The binder covered a largely hydrophobic surface of a DUF429 domain-containing protein from Nitrososphaerota. Several helices, their neighbouring loops and strands, and the C-terminal tail formed this surface, with lysines and arginines scattered among its nonpolar side chains. All structures and binding effects described here, however plausible, were computed rather than measured.

Target sequence: MASAVGVDLAGSPRNWTGLCHLDELLGCEVAKVHGDEEIVDFIVERPPSIVAIDAPLTLPRGDRAGSMRECDRALRRMGLRPLPLTLRSMRLLTMRGIRLRERLEDLGFKVIEVFPTGAQKILGISTKRVERLREDLRRLGLKNLPMDVDGDILDAATCALIGILHLKGLCVEVGDPEEGVIVMPKRFK

Starting binder sequence: DDEDDDDEEAEVDRAASAWMSALRPAMRARAGGGDDDDDDDYDEDMYITEEEAFEILKRDHRAYLHQ

Predicted structure:
Amino acid sequence: MASAVGVDLAGSPRNWTGLCHLDELLGCEVAKVHGDEEIVDFIVERPPSIVAIDAPLTLPRGDRAGSMRECDRALRRMGLRPLPLTLRSMRLLTMRGIRLRERLEDLGFKVIEVFPTGAQKILGISTKRVERLREDLRRLGLKNLPMDVDGDILDAATCALIGILHLKGLCVEVGDPEEGVIVMPKRFK
Amino acid sequence: DDEDDDDEEAEVDRAASAWMSALRPAMRARAGGGDDDDDDDYDEDMYITEEEAFEILKRDHRAYLHQ
């Protein structure tokens, strides 16, 4: 049964991280937590088929300091604007993301990197208006999404949806597999 | 019994069709407008036909039914 957890990871545990579990029928269970132990507890409580994280999970290859990964350059060619990994906030987020991925992989989970705002643009759903994004996700089939969720939760739900679509074969891995890829939904021709 | 096979394929078609109905409006990013100013350069691998997606969704649902 294909299920997914989406993680809208904050760069610091002082800030909220959004979590969403999507079950096989796209029923939602959501949470906001601070620390990595709480994130892992949420995931192991109902183990998913895949974990989709909104954070860089790899560093650029080679000796180039602070350059973009090929997946980031590919997103820019698609008209998306990922932030440079040289920014302090992005370095903190990336290091946290890498540690979390490694821990989850050690526990046996499949982990992917996702970019929910880019995915929302490709899917043609709202990236700015919380009420509209909630409605768009419900129209895509998500159930039990609480009425008063914020953007962090909806981004986590988007991450989980991309995880589900990836397991079905409706996504593409963007970038260089030797350096790191970002999973994005396909577009119809 | 032919009825059992027909029932499974009807369920597969219904499930895949529900996904397609949900996804089609979302994944047709350029529907309803010819805007040449926003020329995104998507790799060929980003695109899938509706027919291919429908077959993928049917295959996925068959696999689900046999777990």

The binder had two helices joined by a long, acidic loop. Each mutant was built from, and compared with, the parent sequence, meaning the best design up to that point.

## Mutant 1

Three changes were made to the binder: W19R, M27Q and D40E. The predicted outcome for binding was a steep decline. In the parent, W19 of the first helix lay against the target's L26, I164, L165 and K168, M27 met the target's tail, and loop residue D40 touched the target's M78. The mutant had no reliable bound structure. Arginine seemed ill suited to the greasy surroundings of position 19, but the three effects could not be separated.

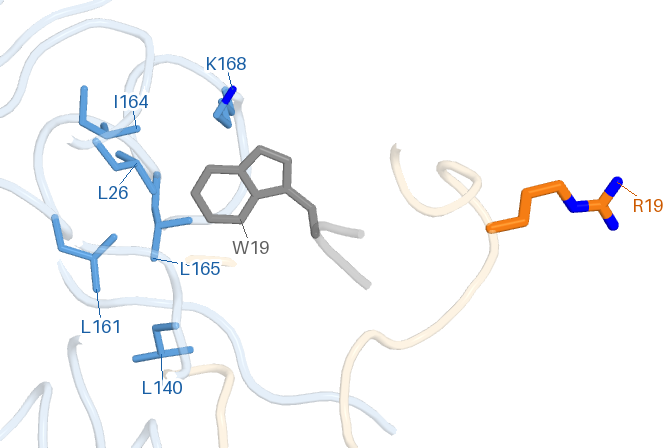
W19R, with the mutant laid onto the earlier pose, near target L26, I164, L165 and K168 (old side chain gray, new one orange, target residues blue). Throughout, dashed lines are the polar contacts of just the one model drawn; the text follows the consensus of the predictions, so the two can differ.

## Mutant 2

The W19Y mutant was assessed, and the computed verdict was strongly detrimental. No convincing complex emerged, although the side chain remained aromatic. Tyrosine is smaller than tryptophan and ends in a polar hydroxyl, so it probably could not cover the target's L26, I164 and L165 as the broad indole ring had.

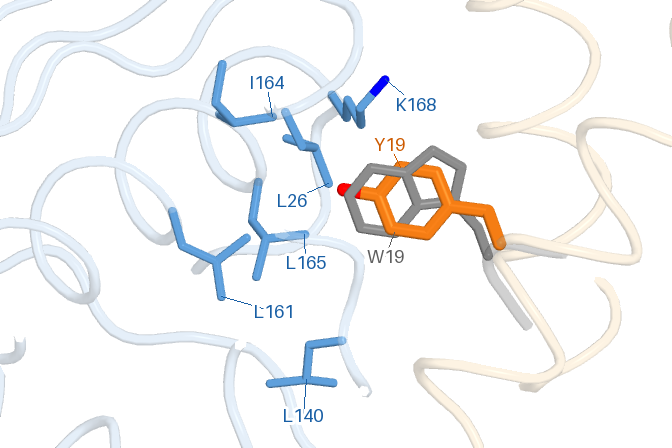
W19Y beside target L26, I164, L165 and K168.

## Mutant 3

Next came L23E, and modelled binding worsened sharply. The binder's L23, one helical turn beyond W19, had rested on F188 in the target's tail. With glutamate there, the binder could not be placed with confidence. Burying a carboxylate against a phenyl ring would cost it water without supplying a polar partner, a likely reason for the loss.

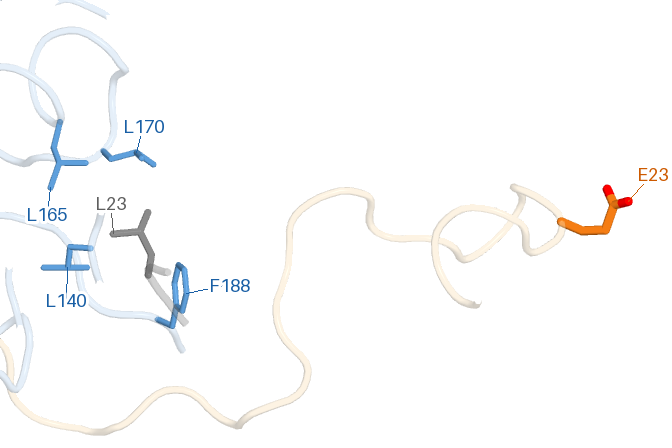
L23E, with the mutant laid onto the earlier pose, near target L140, L165, L170 and F188.

## Mutant 4

Consider L23S, R30V and I48M, which together were predicted to weaken binding greatly. The binder's R30 had only grazed target R187, but L23 and loop residue I48 both touched target F188, and I48 also hydrogen-bonded to the tail through its backbone. No dependable pose remained. Small, polar serine may have left F188 poorly covered, though it was not tested alone.

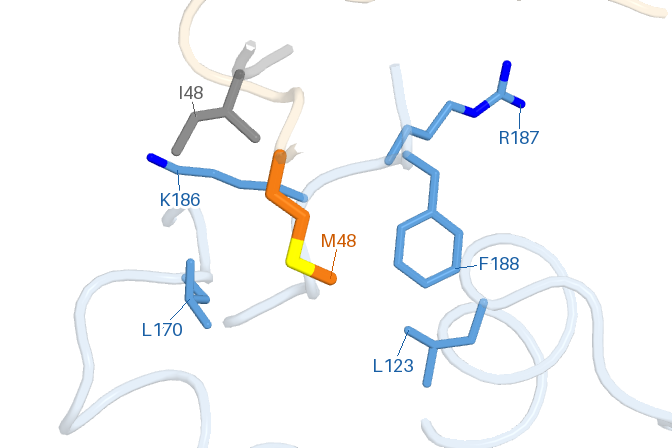
I48M beside target K186, R187 and F188.

## Mutant 5

The binder was altered by L23I, R30I and D60V. Its predicted grip was thereby greatly loosened, and its position became uncertain. Isoleucine kept position 23 hydrophobic but changed the shape offered to target F188. Valine could not keep the salt bridge between D60, in the binder's second helix, and target K168. Either change, or R30I at the edge of the interface, could have contributed.

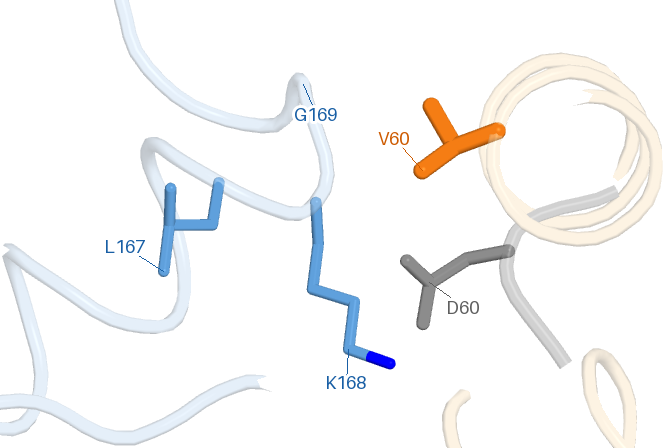
D60V beside target L167, K168 and G169.

## Mutant 6

The changes W19F, Y42Q and E50L were made together. The computed outcome was a large decline, with no trustworthy complex. Phenylalanine offered the target's hydrophobic patch a smaller ring, glutamine removed the aromatic that had lain against target M78 and R187, and leucine replaced a glutamate touching target F188. The result fitted a need for tryptophan at position 19 without isolating it.

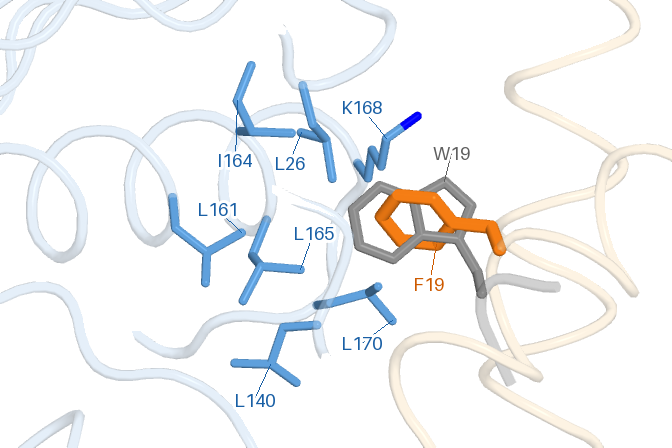
W19F beside target L26, I164, L165 and K168.

## Mutant 7

For R30P, Y47R and D60E, the predicted verdict was severely detrimental. No clear binding mode was found, and each change had a plausible cost. Proline can disrupt a helix, arginine brought positive charge to where the binder's Y47 had lain against target R187 and K189, and glutamate lengthened the side chain that had paired with target K168.

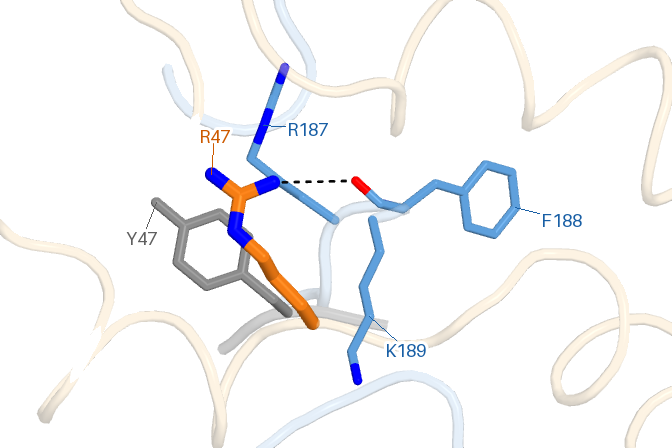
Y47R beside target R187, F188 and K189.

## Mutant 8

Here the change was D60K alone, and expected binding worsened drastically. The binder's aspartate had formed a salt bridge with target K168, whereas the mutant yielded no credible pose. Reversing the charge presumably both removed that attraction and set two lysines against each other.

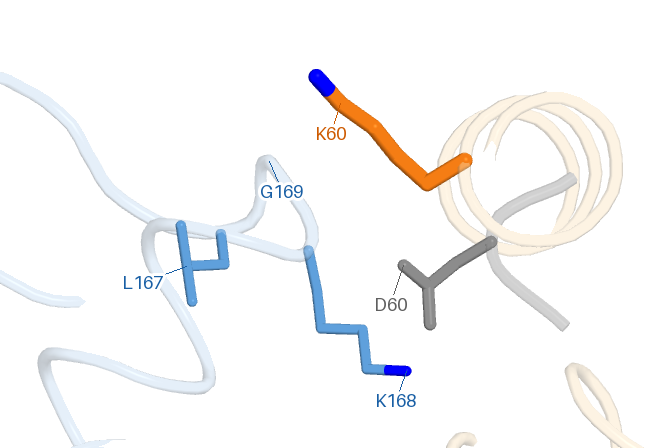
D60K beside target L167, K168 and G169.

## Mutant 9

Take Y42F, A53E and I56M, which jointly made predicted binding much worse. In the parent, Y42 touched target M78 and R187, while second-helix residues A53 and I56 touched target F188 and L170, respectively. The mutant's placement was unresolved. A larger, charged side chain at position 53 might have crowded F188, but the other changes could not be excluded.

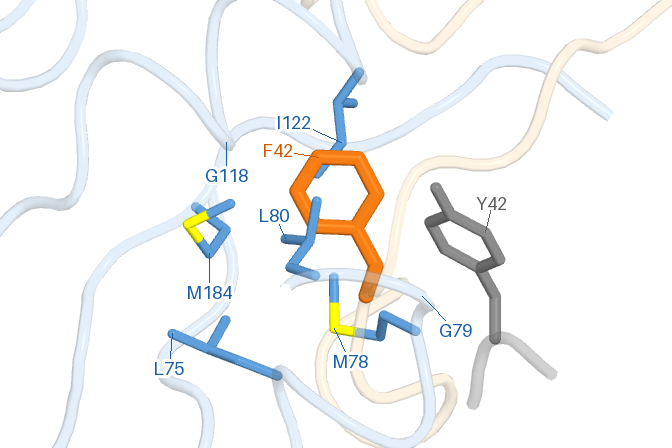
Y42F, with the mutant laid onto the earlier pose, near target M78, L80, I122 and M184.

## Mutant 10

The binder received M27L, Y42I and I48T, and its modelled grip was loosened. L27 still touched target F188 but lost target K186 and the backbone hydrogen bond to F188. I42 kept target M78 but not R187. T48 preserved isoleucine's contacts, including backbone bonds to target R187 and K189. Despite small gains elsewhere, the binder's hold on the tail seemed thinner. The starting design remained the parent.

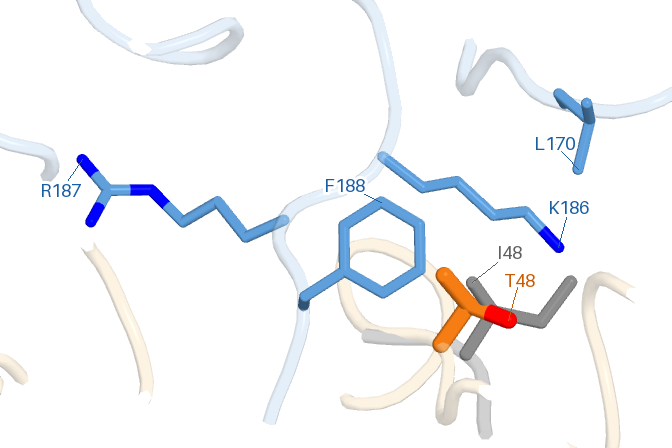
I48T beside target K186, R187 and F188.

## Mutant 11

A single change was made to the binder: M27Q. The predicted outcome for binding was an improvement. Glutamine kept the contact with target F188 and hydrogen-bonded to its backbone, while gaining contact and a backbone-to-backbone bond with target L123. Similar in length to methionine but tipped with an amide, it probably suited the exposed backbone nearby. The binder's W19 also reached target L161.

M27Q was carried forward. It had also been present in mutant 1, a reminder that a combination can hide a useful change.

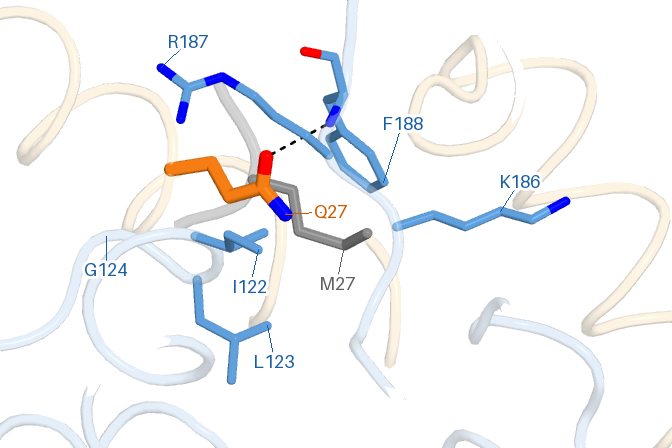
M27Q beside target L123, K186 and F188.

## Mutant 12

The mutant with A10E, D41A and Y47L received a beneficial computed verdict. Position 10 had no stable target contact before or after. D41 had only brushed target R77, whereas A41 settled against target M78, a reasonable partner for a methyl group. L47 kept tyrosine's contacts with target R187 and K189.

Elsewhere, the binder's R30 gained a hydrogen bond to the backbone of target I122 and contact with R187, and its Y42 reached I122. The loop may have seated better, but no single change could take credit. All three joined the parent sequence.

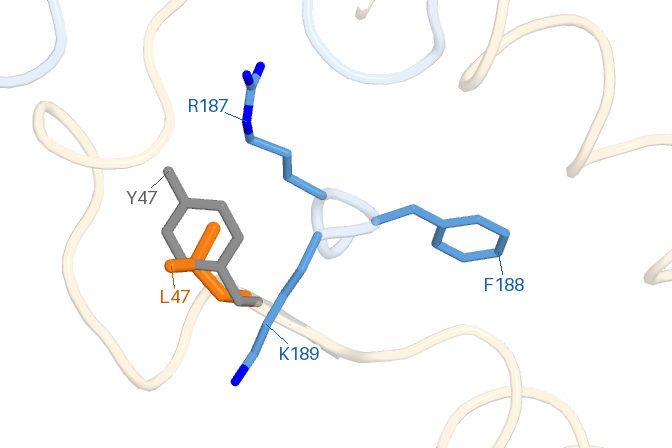
Y47L beside target R187, F188 and K189.

## Mutant 13

With L57V, predicted binding worsened greatly. The binder's L57 had leaned on target L170 from the second helix, and the mutant had no well-defined pose. Valine is shorter and less favourable in helices, so it may have fallen short of L170 or unsettled the helix.

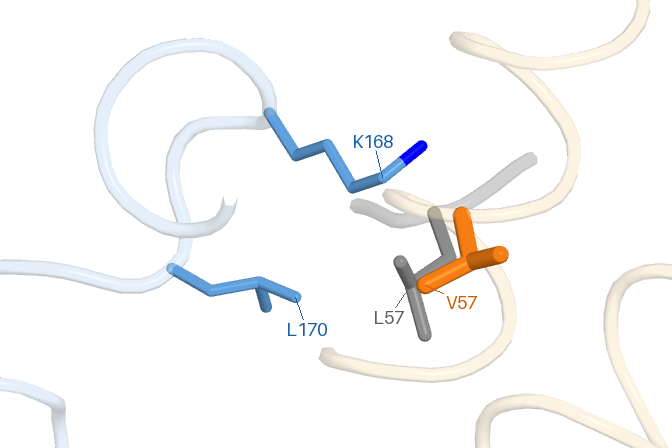
L57V beside target K168 and L170.

## Mutant 14

Consider L47D, which was computed to weaken binding severely. Aspartate formed a salt bridge with target R187 and still touched K189, but the binder's D45 and T49 lost their contacts with target V172 and K189, respectively. The long nonpolar stems of arginine and lysine may have been better served by leucine or tyrosine than by a short acid. An added salt bridge did not guarantee a better design.

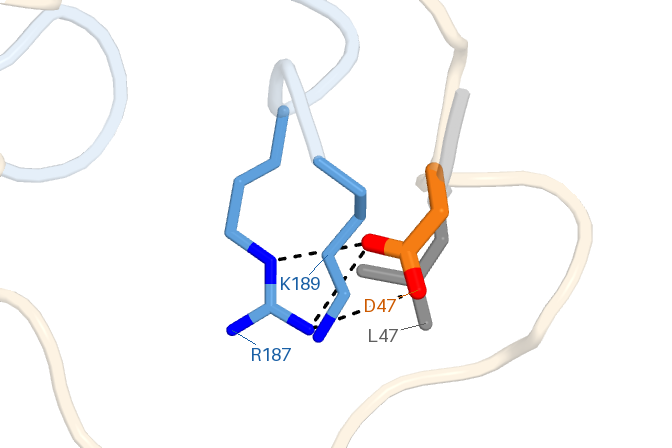
L47D beside target R187 and K189.

## Mutant 15

The binder was altered by A26R, Q27F and A53S, and its expected grip became far looser. R26 gained a hydrogen bond to the backbone of target G124 and touched I125, L140 and F188. However, F27 kept only target F188, losing glutamine's contact with L123 and its bonds to the K186 and F188 backbone. S53 scarcely reached F188, and the binder's R30 lost its bond to target I122. These losses apparently outweighed the gains.

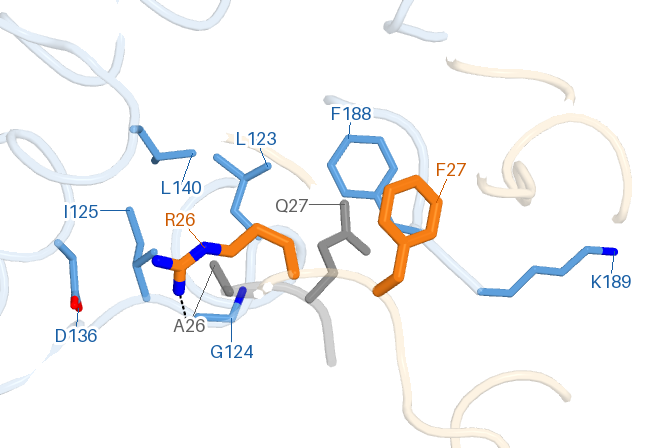
Q27F and A26R beside target L123, G124, I125, L140 and F188.

## Mutant 16

Three changes were made in the loop: D36L, Y42M and I48M. The modelled outcome was a decline. L36 found new contacts with target L80 and I122, and M48 added target L170 while keeping its backbone bonds. But M42 let go of target M78 and I122, and the binder's Q27, R30 and A41 lost interactions too. Added hydrophobic contact seemingly did not compensate for the rearrangement.

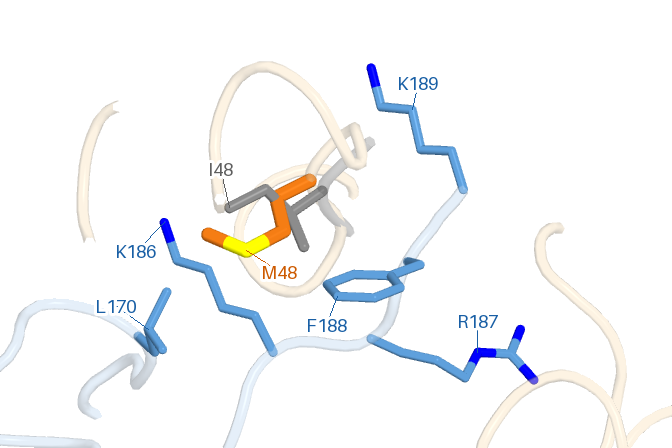
I48M beside target L170, K186, R187, F188 and K189.

## Mutant 17

For A53M, L57Y and Y64L, all in the second helix, the predicted verdict was heavily detrimental. The original residues had touched target F188, L170 and M1, respectively, and no reliable complex survived. Larger side chains at 53 and 57 may have overfilled a close fit, although their effects could not be separated from that of Y64L.

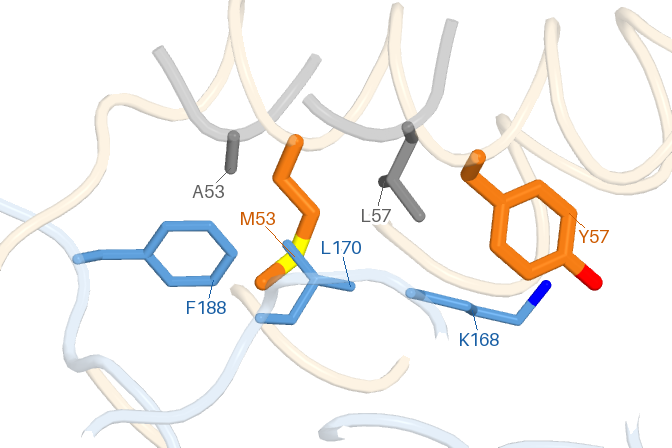
A53M and L57Y beside target K168, L170 and F188.

## Mutant 18

This mutant carried D60S, and predicted binding worsened. Serine still touched target K168 but could not form the salt bridge, and the binder's D45 lost contact with target V172. The penalty was milder than that of D60K in the earlier parent, consistent with removing an attraction without adding repulsion.

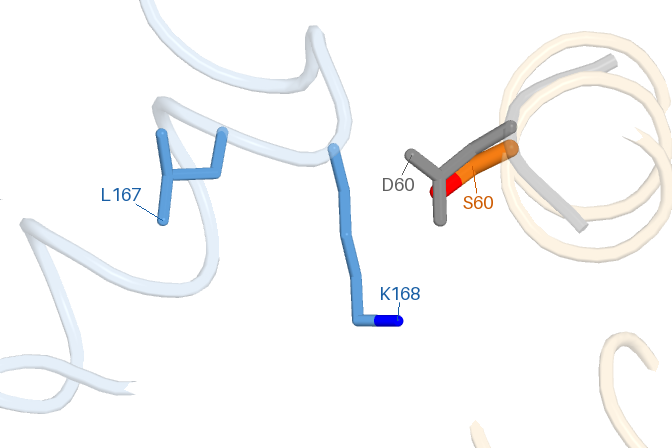
D60S beside target L167 and K168.

## What the target wanted

The best design was mutant 12, which carried A10E, M27Q, D41A and Y47L. Its modelled interface was confident, and its predicted binding far exceeded that of the start.

Final binder sequence: DDEDDDDEEEEVDRAASAWMSALRPAQRARAGGGDDDDDDAYDEDMLITEEEAFEILKRDHRAYLHQ

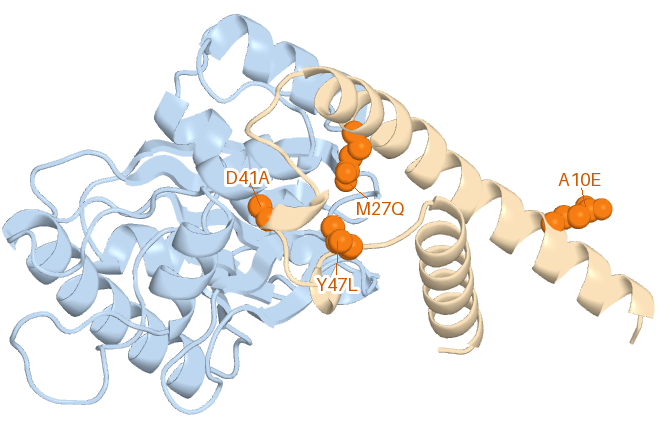
The whole final complex, with the target pale blue, the binder pale orange and side chains that differ from the start as orange spheres.

In the binder's first helix, the predictions favoured tryptophan at 19 for the target patch of L26, L161, I164 and L165, leucine at 23 against target F188, and glutamine at 27 to hydrogen-bond with the tail's backbone. In the second helix, they favoured leucine at 57 against target L170 and aspartate at 60 opposite target K168.

The binder's loop held the target's tail through backbone bonds from M46 and I48, with an uncharged, bulky residue at 47 and salt bridges from D37 and D39 to target R187. Keeping Y42 against target M78 and a small A53 against target F188 also looked prudent, though neither was tested alone.

The predictions argued against smaller rings at binder position 19, acids at 23 or 47, shortening the side chain at 57, and removing or reversing the negative charge at 60. Above all, they favoured close hydrophobic packing around the target's F188 and its neighbouring patch, with polar groups placed where the target offered a partner.